# Designing a minibinder against a DinB family protein

The target is a DinB family protein from Bacillaceae.

Target sequence: MQLFFQYNWRVREEWFEWCKNLTDEELQQKRSGGVGSIIETLLHIIDVEYSWINVLKGEKVIDFTIREYHSLEKIIRLSRELQSEMITYLQNWNIAWENENATPPWMDGTYKKGEIIRHVIAHEIHHAGQLSVWARDMGREPVGASFIGRGFIPEKKAGYPAF

Starting binder sequence: SEERREKLLKARRKKARDWYKEYKKKNPGSDDFDLFKKKARKFLRKIIKEEGLEDEDEEDDVEHLLAALKKMFQ

The two are predicted to dock like this:
Amino acid sequence: MQLFFQYNWRVREEWFEWCKNLTDEELQQKRSGGVGSIIETLLHIIDVEYSWINVLKGEKVIDFTIREYHSLEKIIRLSRELQSEMITYLQNWNIAWENENATPPWMDGTYKKGEIIRHVIAHEIHHAGQLSVWARDMGREPVGASFIGRGFIPEKKAGYPAF
Amino acid sequence: SEERREKLLKARRKKARDWYKEYKKKNPGSDDFDLFKKKARKFLRKIIKEEGLEDEDEEDDVEHLLAALKKMFQ
């Protein structure tokens, strides 16, 4: 669980850097096949993550709108602030929670926490794929999508002395 | 009153969820997010105007309800 969030957050930061080379017009341009514009997609990723993590924690859900968070700078600051609120909960994720239920206030249903946390992971990866399509449409090289080679599982040192 | 406000906001979210269920039935498997947003905003403006709150910024409240619906659409 935790490694996928580390992956998603590093890739998100790389997309933030990638986006800094865009004009406001390019960030706001409506694009096909996704959730609107680049800037709307970034906010949507962050909003979905924070909403679902608050459901897991049993905390009040707060929505973020494009009217309030309409610039890349505001979205970057929001992302980092919300990550600092969520990181301890995610680092302490317990396998025993997987079969516990939670009820989101925006849906008519109760879902397993194991499904919710995986939905958050997969949801961002899905939308990062849409950003990659739009990057290529703009003639730009997208942020790399591989988990492999990012160093999240470092090589362990030998645990036993030589005989 | 705070009780009346909370009751109205809860009713709005229920109407939005019910609208989304009908939208999915009429547009199964659709991934046209622009169409979804346009139709959702039209409906949300309608229900907010039907039962407004004093000193409400209607477009802000539309966007908050839309943010909630976006979580369902994905």

All structures and binding outcomes described here are computer predictions, not measurements.

## 1. D60E

The D60E mutant is predicted to bind about as strongly as the reference, meaning the best design so far, here the starting binder. Asp60, in the binder's helix 3, forms a salt bridge with the target's Arg67. The longer glutamate keeps this bridge and adds packing and a hydrogen bond to the target's Thr65, but it also approaches the target's Glu68. Repulsion between the two acids may cancel the gain. Asp60 stays.

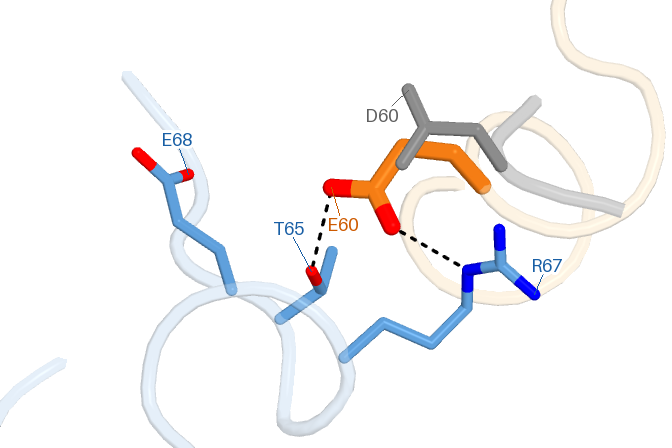
D60E beside the target's Thr65, Arg67 and Glu68, with the old side chain in gray, the new one in orange and target residues in blue. The close-ups each come from a single predicted structure, whose polar contacts are dashed; the text follows the consensus of the predictions, so the two can differ.

## 2. E59K+K70E

E59K+K70E renders the binder less potent in the prediction. Both positions lie in helix 3, at the margin of the interface. Residue 59 grazes the target's Arg67 before and after, while residue 70 stays near the target's His44 but loses a faint contact with Glu40. The binder's Asp57 also loses its salt bridge to Arg67. Either charge reversal could be responsible, and neither is kept.

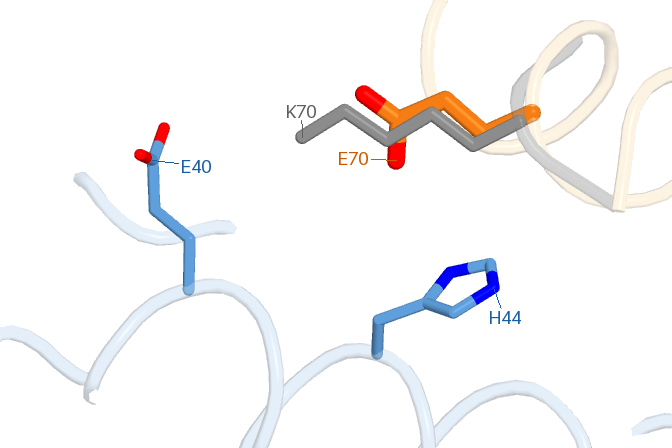
K70E with the target's Glu40 and His44.

## 3. H64F

Computationally, the binder carrying H64F compares very unfavorably with the reference. His64, in helix 3, packs against the target's Thr65, whereas the mutant cannot be placed on the target with confidence. Phenylalanine is larger and lacks histidine's hydrogen-bonding nitrogens, so it may suit this polar loop of the target poorly. His64 is retained.

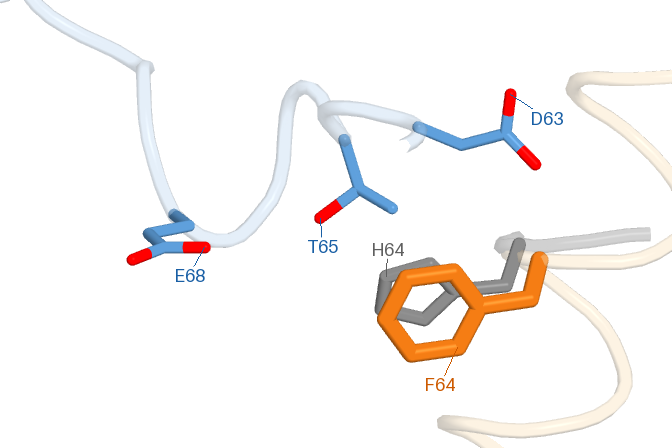
H64F with the target's Asp63, Thr65 and Glu68.

## 4. F33Y

With F33Y, predicted binding goes up. Phe33, in helix 2, rests on Gly34 and Val35 of a target loop, and tyrosine shifts this contact to Val35 and Gly36. Glycines leave the backbone exposed, offering a good surface for a flat ring. Elsewhere, the binder's Asp34 gains a salt bridge with the target's Lys30, and its Met72 packs on the target's Met107. A small adjustment in how the binder sits may explain the gain. This mutant becomes the reference.

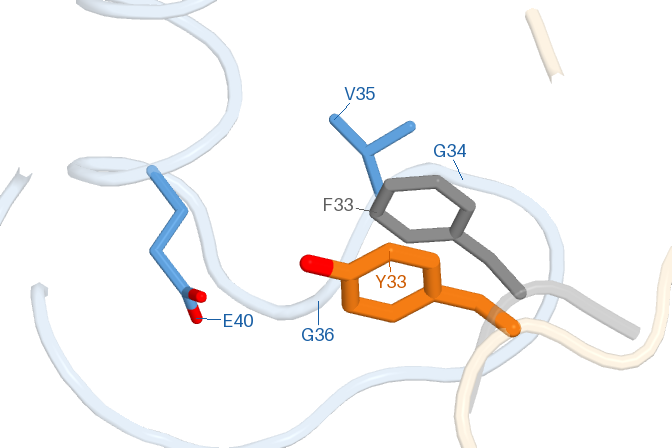
F33Y with the target's Gly34, Val35, Gly36 and Glu40.

## 5. A67V

The modelled interface is plausibly more stable after A67V. In the reference, Ala67 of helix 3 only brushes the target's Asp47, Asp63 and Phe64. Valine packs against the target's Asp63 and Thr65, suggesting that its branched side chain fills space that alanine leaves empty.

The binder's His64 trades a hydrogen bond to the backbone of that Asp63 for packing against the residue, and its Gln74 gains a hydrogen bond to the target's Gln130. The bridge from the binder's Asp34 to the target's Lys30 is lost. Val67 joins Tyr33 in the reference.

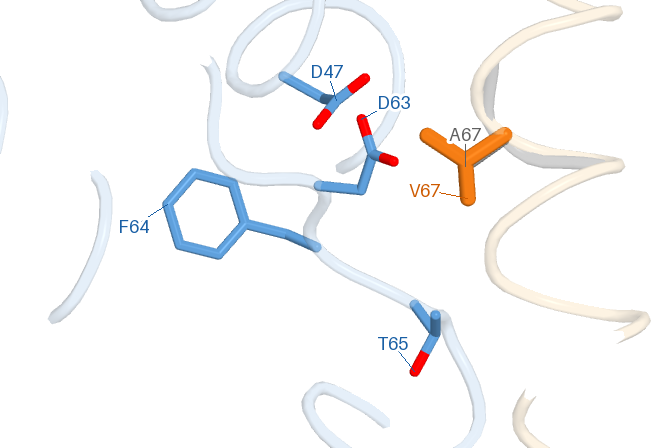
A67V with the target's Asp47, Asp63, Phe64 and Thr65.

## 6. Y33F

The Y33F mutant seems, by prediction, to bind less strongly than the reference. Both rings pack on the target's Val35 and Gly36, so the contacts do not explain the difference. Still, this reversal agrees with mutant 4: the hydroxyl group appears useful with either alanine or valine at binder position 67. Tyr33 stays.

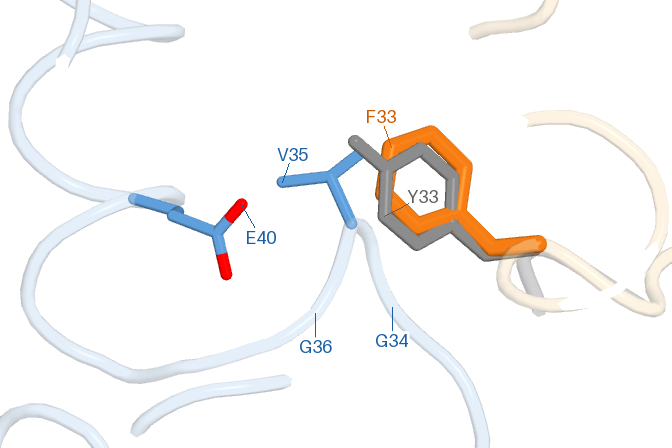
Y33F with the target's Gly34, Val35, Gly36 and Glu40.

## 7. K71E

K71E is predicted to render the binder far less potent. Lys71, in helix 3, forms salt bridges with the target's Asp47 and Asp63, hydrogen-bonds to Ser51, and packs against Ser51 and Trp106. With glutamate, no reliable binding arrangement emerges. The likely cause is that a negative charge now faces the acids that lysine complemented. Lys71 is retained.

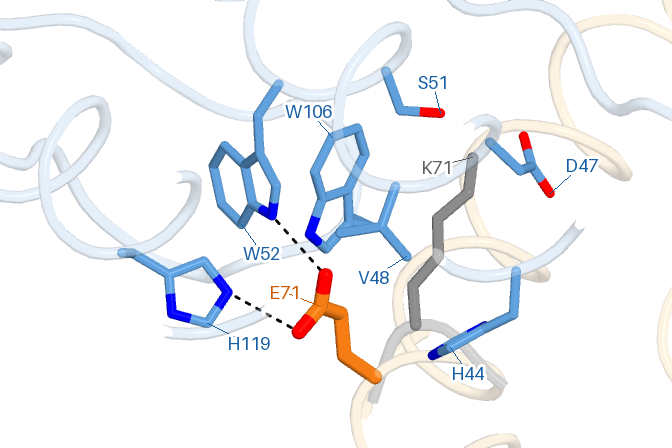
K71E with target residues including Asp47, Ser51 and Trp106.

## 8. D57E+E63S

In the computation, the binder carrying D57E+E63S compares unfavorably with the reference. Asp57, in the loop before helix 3, forms a salt bridge with the target's Arg67, but Glu57 finds no lasting partner despite having the same charge. In helix 3, Glu63 packs on the target's Thr65 and Arg67, while the shorter serine reaches only Thr65. Both substitutions thus withdraw a contact from Arg67, and their effects cannot be separated. Neither is carried forward.

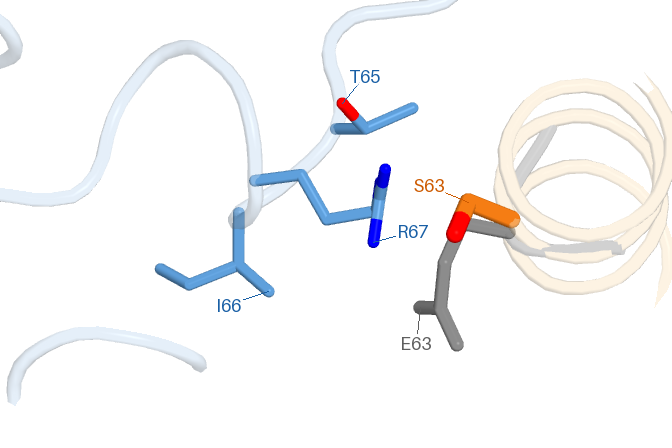
E63S with the target's Thr65, Ile66 and Arg67.

## 9. E59P

Predicted binding goes down with E59P. Like glutamate, proline makes only glancing contact with the target's Arg67, but the binder's Asp57 loses its bridge to that residue, as it does in mutant 2. Both mutants remove an acid near Arg67, which may weaken the local attraction. Proline could also alter the backbone near the start of helix 3. Glu59 stays.

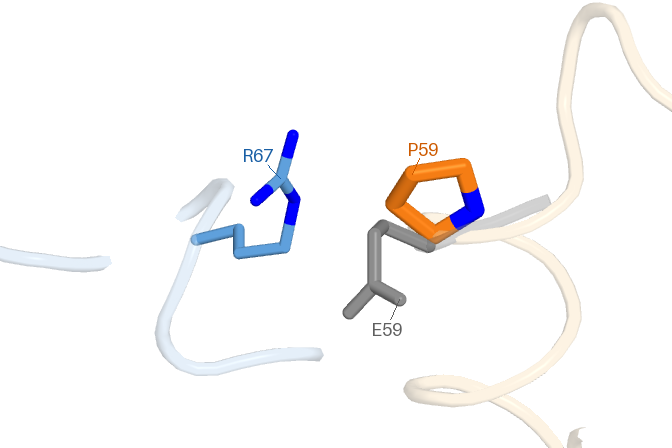
E59P with the target's Arg67.

## 10. R17W

After R17W, the predicted interface is plausibly less stable. Arg17, in helix 1, engages a target loop by hydrogen-bonding to the backbone of Pro105, packing on Trp106 and Met107, and forming a salt bridge with Asp108. Tryptophan merely packs against Met107 and Asp108. Its bulk apparently cannot make up for arginine's charge and flexible reach, and Arg17 is kept.

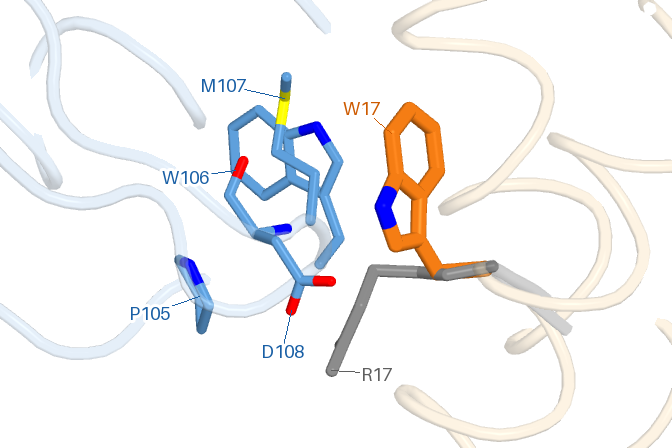
R17W with the target's Pro105, Trp106, Met107 and Asp108.

## 11. E63K

The E63K mutant is expected to bind far less strongly than the reference. Lysine still packs on the target's Arg67, but it brings like charges together and gives up the contact with the target's Thr65. The binder also loses the Asp57 bridge to Arg67 and the packing of Val67 on Thr65, while its Lys70 gains contact with the target's His44. Repulsion probably unsettles this stretch of helix 3. Glu63 stays.

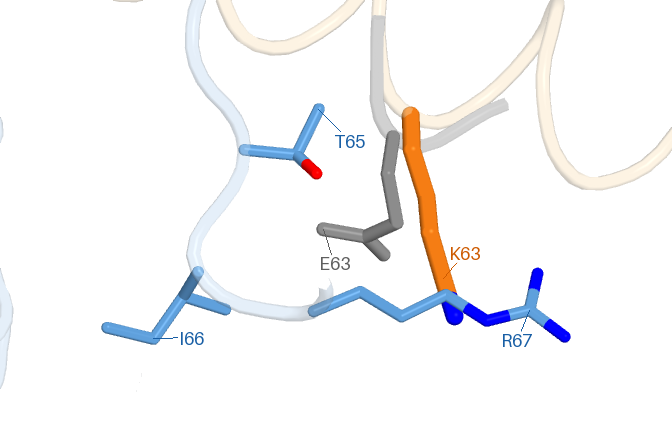
E63K with the target's Thr65, Ile66 and Arg67.

## 12. D34S

D34S renders the binder neither more nor less potent in the model. Asp34, in helix 2, only skims the target's Lys30 in the reference, and serine makes no consistent contact with the target. There seems to be little here to lose. The reference is unchanged.

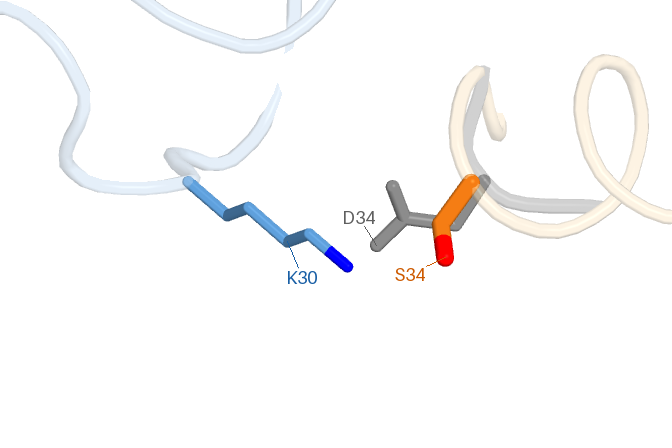
D34S with the target's Lys30.

## 13. K71L

Computationally, the binder carrying K71L fares much worse than the reference and has no well-defined position on the target. Leucine offers a hydrophobic surface, but it cannot reproduce lysine's bridges to the target's Asp47 and Asp63 or its hydrogen bond to Ser51. Read alongside K71E, this suggests that avoiding repulsion is not enough and that the site needs a positive charge. Lys71 is again retained.

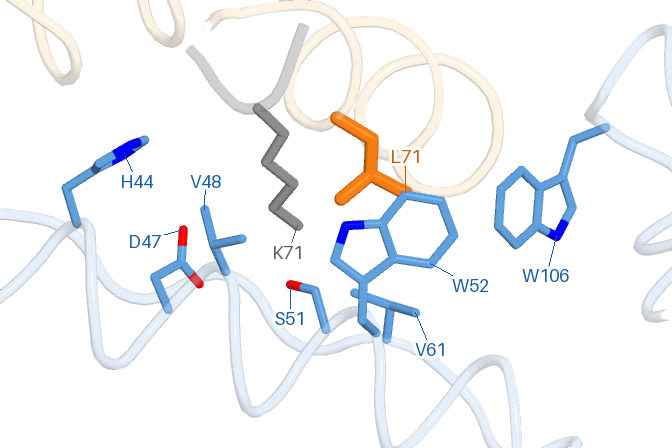
K71L with target residues including Asp47, Ser51 and Trp106.

## 14. Q74G

With Q74G, predicted binding stays put. The binder's C-terminal Gln74 packs on the target's Val35 and His127, hydrogen-bonds to Gln130, and uses its backbone to bond with His123 and His127. Glycine loses the side-chain contacts but keeps the backbone bonds and adds another to the target's His44. The binder's Phe73 now packs on Val35. The side chain at position 74 therefore looks dispensable, though with no clear gain, Gln74 stays.

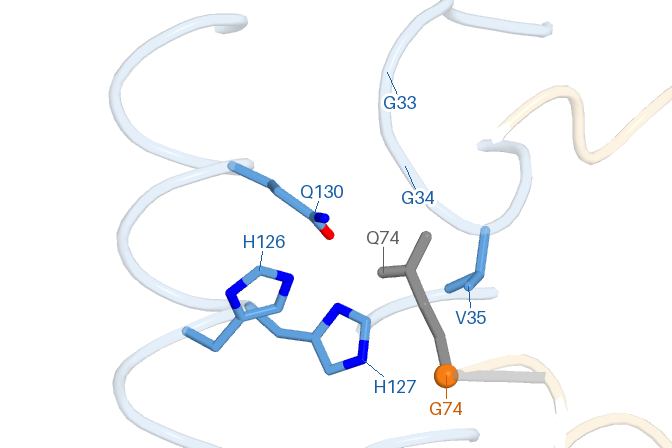
Q74G with target residues including Val35, His127 and Gln130.

## 15. D34E

The modelled interface after D34E is plausibly as stable as before. Glutamate extends far enough to pack against the target's Lys30 and form a salt bridge, where aspartate makes only slight contact. Salt bridges between flexible surface residues often yield little, because both partners give up water and freedom of movement, and that may apply here. Asp34 is kept.

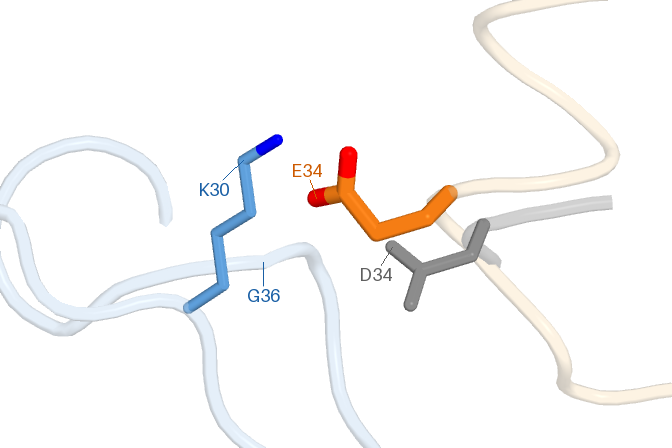
D34E with the target's Lys30 and Gly36.

## 16. Y33R

The prediction is that the Y33R mutant binds much less strongly than the reference. Tyrosine's packing on the target's Val35 and Gly36 gives way to packing on Gly34 and Val35, with a hydrogen bond to the Gly34 backbone. The binder's Asp34 bridges to the target's Lys30, and its Lys70 meets Val35.

In helix 1, the binder's Asp18 is no longer close to the like charge of the target's Asp108, but Arg17 loses its hold on the target's Pro105 and Trp106. Replacing the ring may shift the binder, gaining local contacts at the cost of more valuable ones. Tyr33 stays.

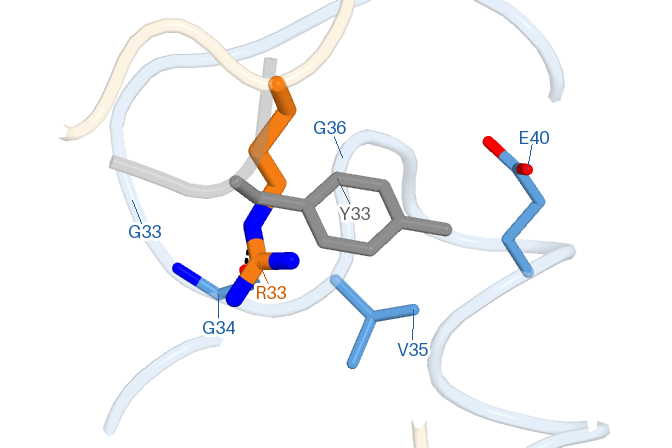
Y33R with target residues including Gly34, Val35 and Gly36.

## 17. D34Q

D34Q leaves the binder's predicted potency about the same. Glutamine packs on the target's Lys30 without a salt bridge, and the binder's Gln74 switches its hydrogen bond from the target's Gln130 to His126. Since aspartate, serine, glutamate and glutamine all perform similarly, position 34 appears tolerant of polar residues. The reference keeps Asp34.

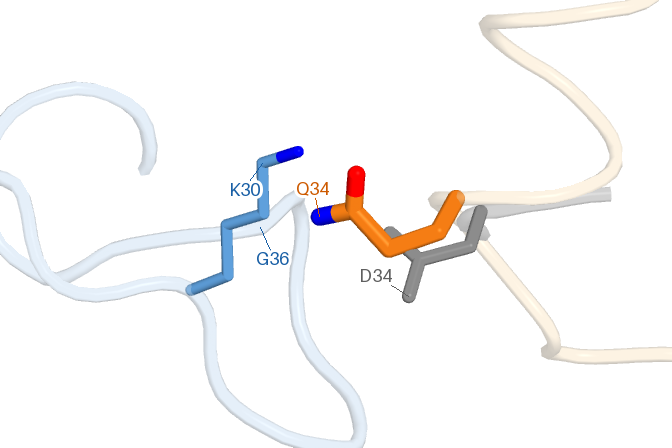
D34Q with the target's Lys30 and Gly36.

## 18. K37E+K71R

Computationally, the binder carrying K37E+K71R compares favorably with the reference. In helix 2, Lys37 forms a salt bridge with the target's Glu40. Glu37 bridges to the target's Lys30 instead, while remaining near the like-charged Glu40.

Arg71 preserves lysine's contacts with the target's Asp47, Ser51, Asp63 and Trp106, and adds a hydrogen bond to the backbone of Ile62. The binder's His64 also gains a hydrogen bond to the target's Asp63. Arginine's broad, positive guanidinium group plausibly suits a site so rich in acceptors, but neither substitution is tested alone, so the gain belongs to the pair. Both are carried forward.

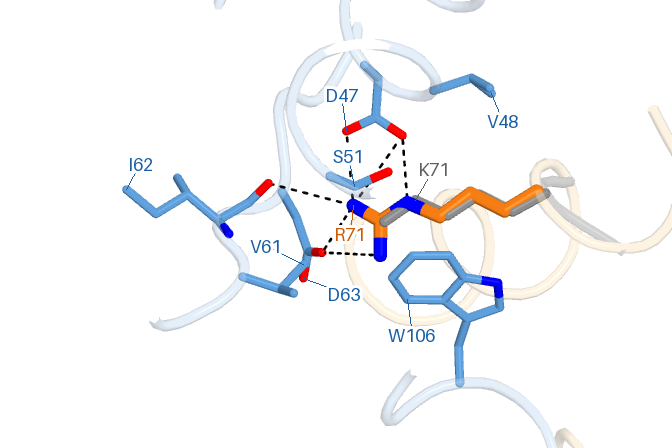
K71R with target residues including Asp47, Ser51, Ile62, Asp63 and Trp106.

## The final design

The best design carries F33Y+K37E+A67V+K71R. It is predicted to bind far better than the starting binder, and its interface is modelled with confidence.

Final binder sequence: SEERREKLLKARRKKARDWYKEYKKKNPGSDDYDLFEKKARKFLRKIIKEEGLEDEDEEDDVEHLLVALKRMFQ

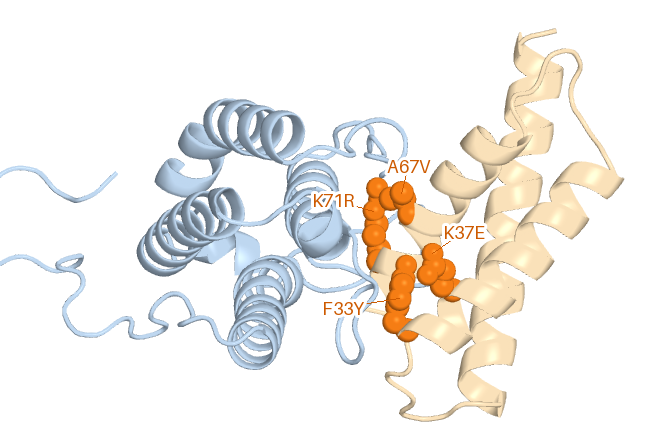
The whole final complex, with the target in pale blue, the binder in pale orange and the side chains that differ from the start as orange spheres.

## What the target wants from a binder

The predictions favor a long, positive side chain at binder position 71, reaching the target's Asp47, Ser51, Asp63 and Trp106. Lysine serves, as does the arginine that accompanies Glu37 in the best design, whereas glutamate and leucine are very damaging. On the same helix, valine is preferred to alanine at 67, and histidine strongly to phenylalanine at 64, both packing against the target's Asp63 and Thr65.

Near the target's Arg67, the predictions favor keeping the binder's acidic Asp57, Glu59 and Glu63, with either acid at 60. Proline at 59 and especially lysine at 63 are best avoided.

Against the target's Val35 and Gly36, binder position 33 does best with tyrosine, less well with phenylalanine and poorly with arginine. At the target loop from Pro105 to Asp108, position 17 favors arginine over tryptophan. Binder positions 34 and 74 tolerate the substitutions tried, a reminder that a visible contact need not improve predicted binding.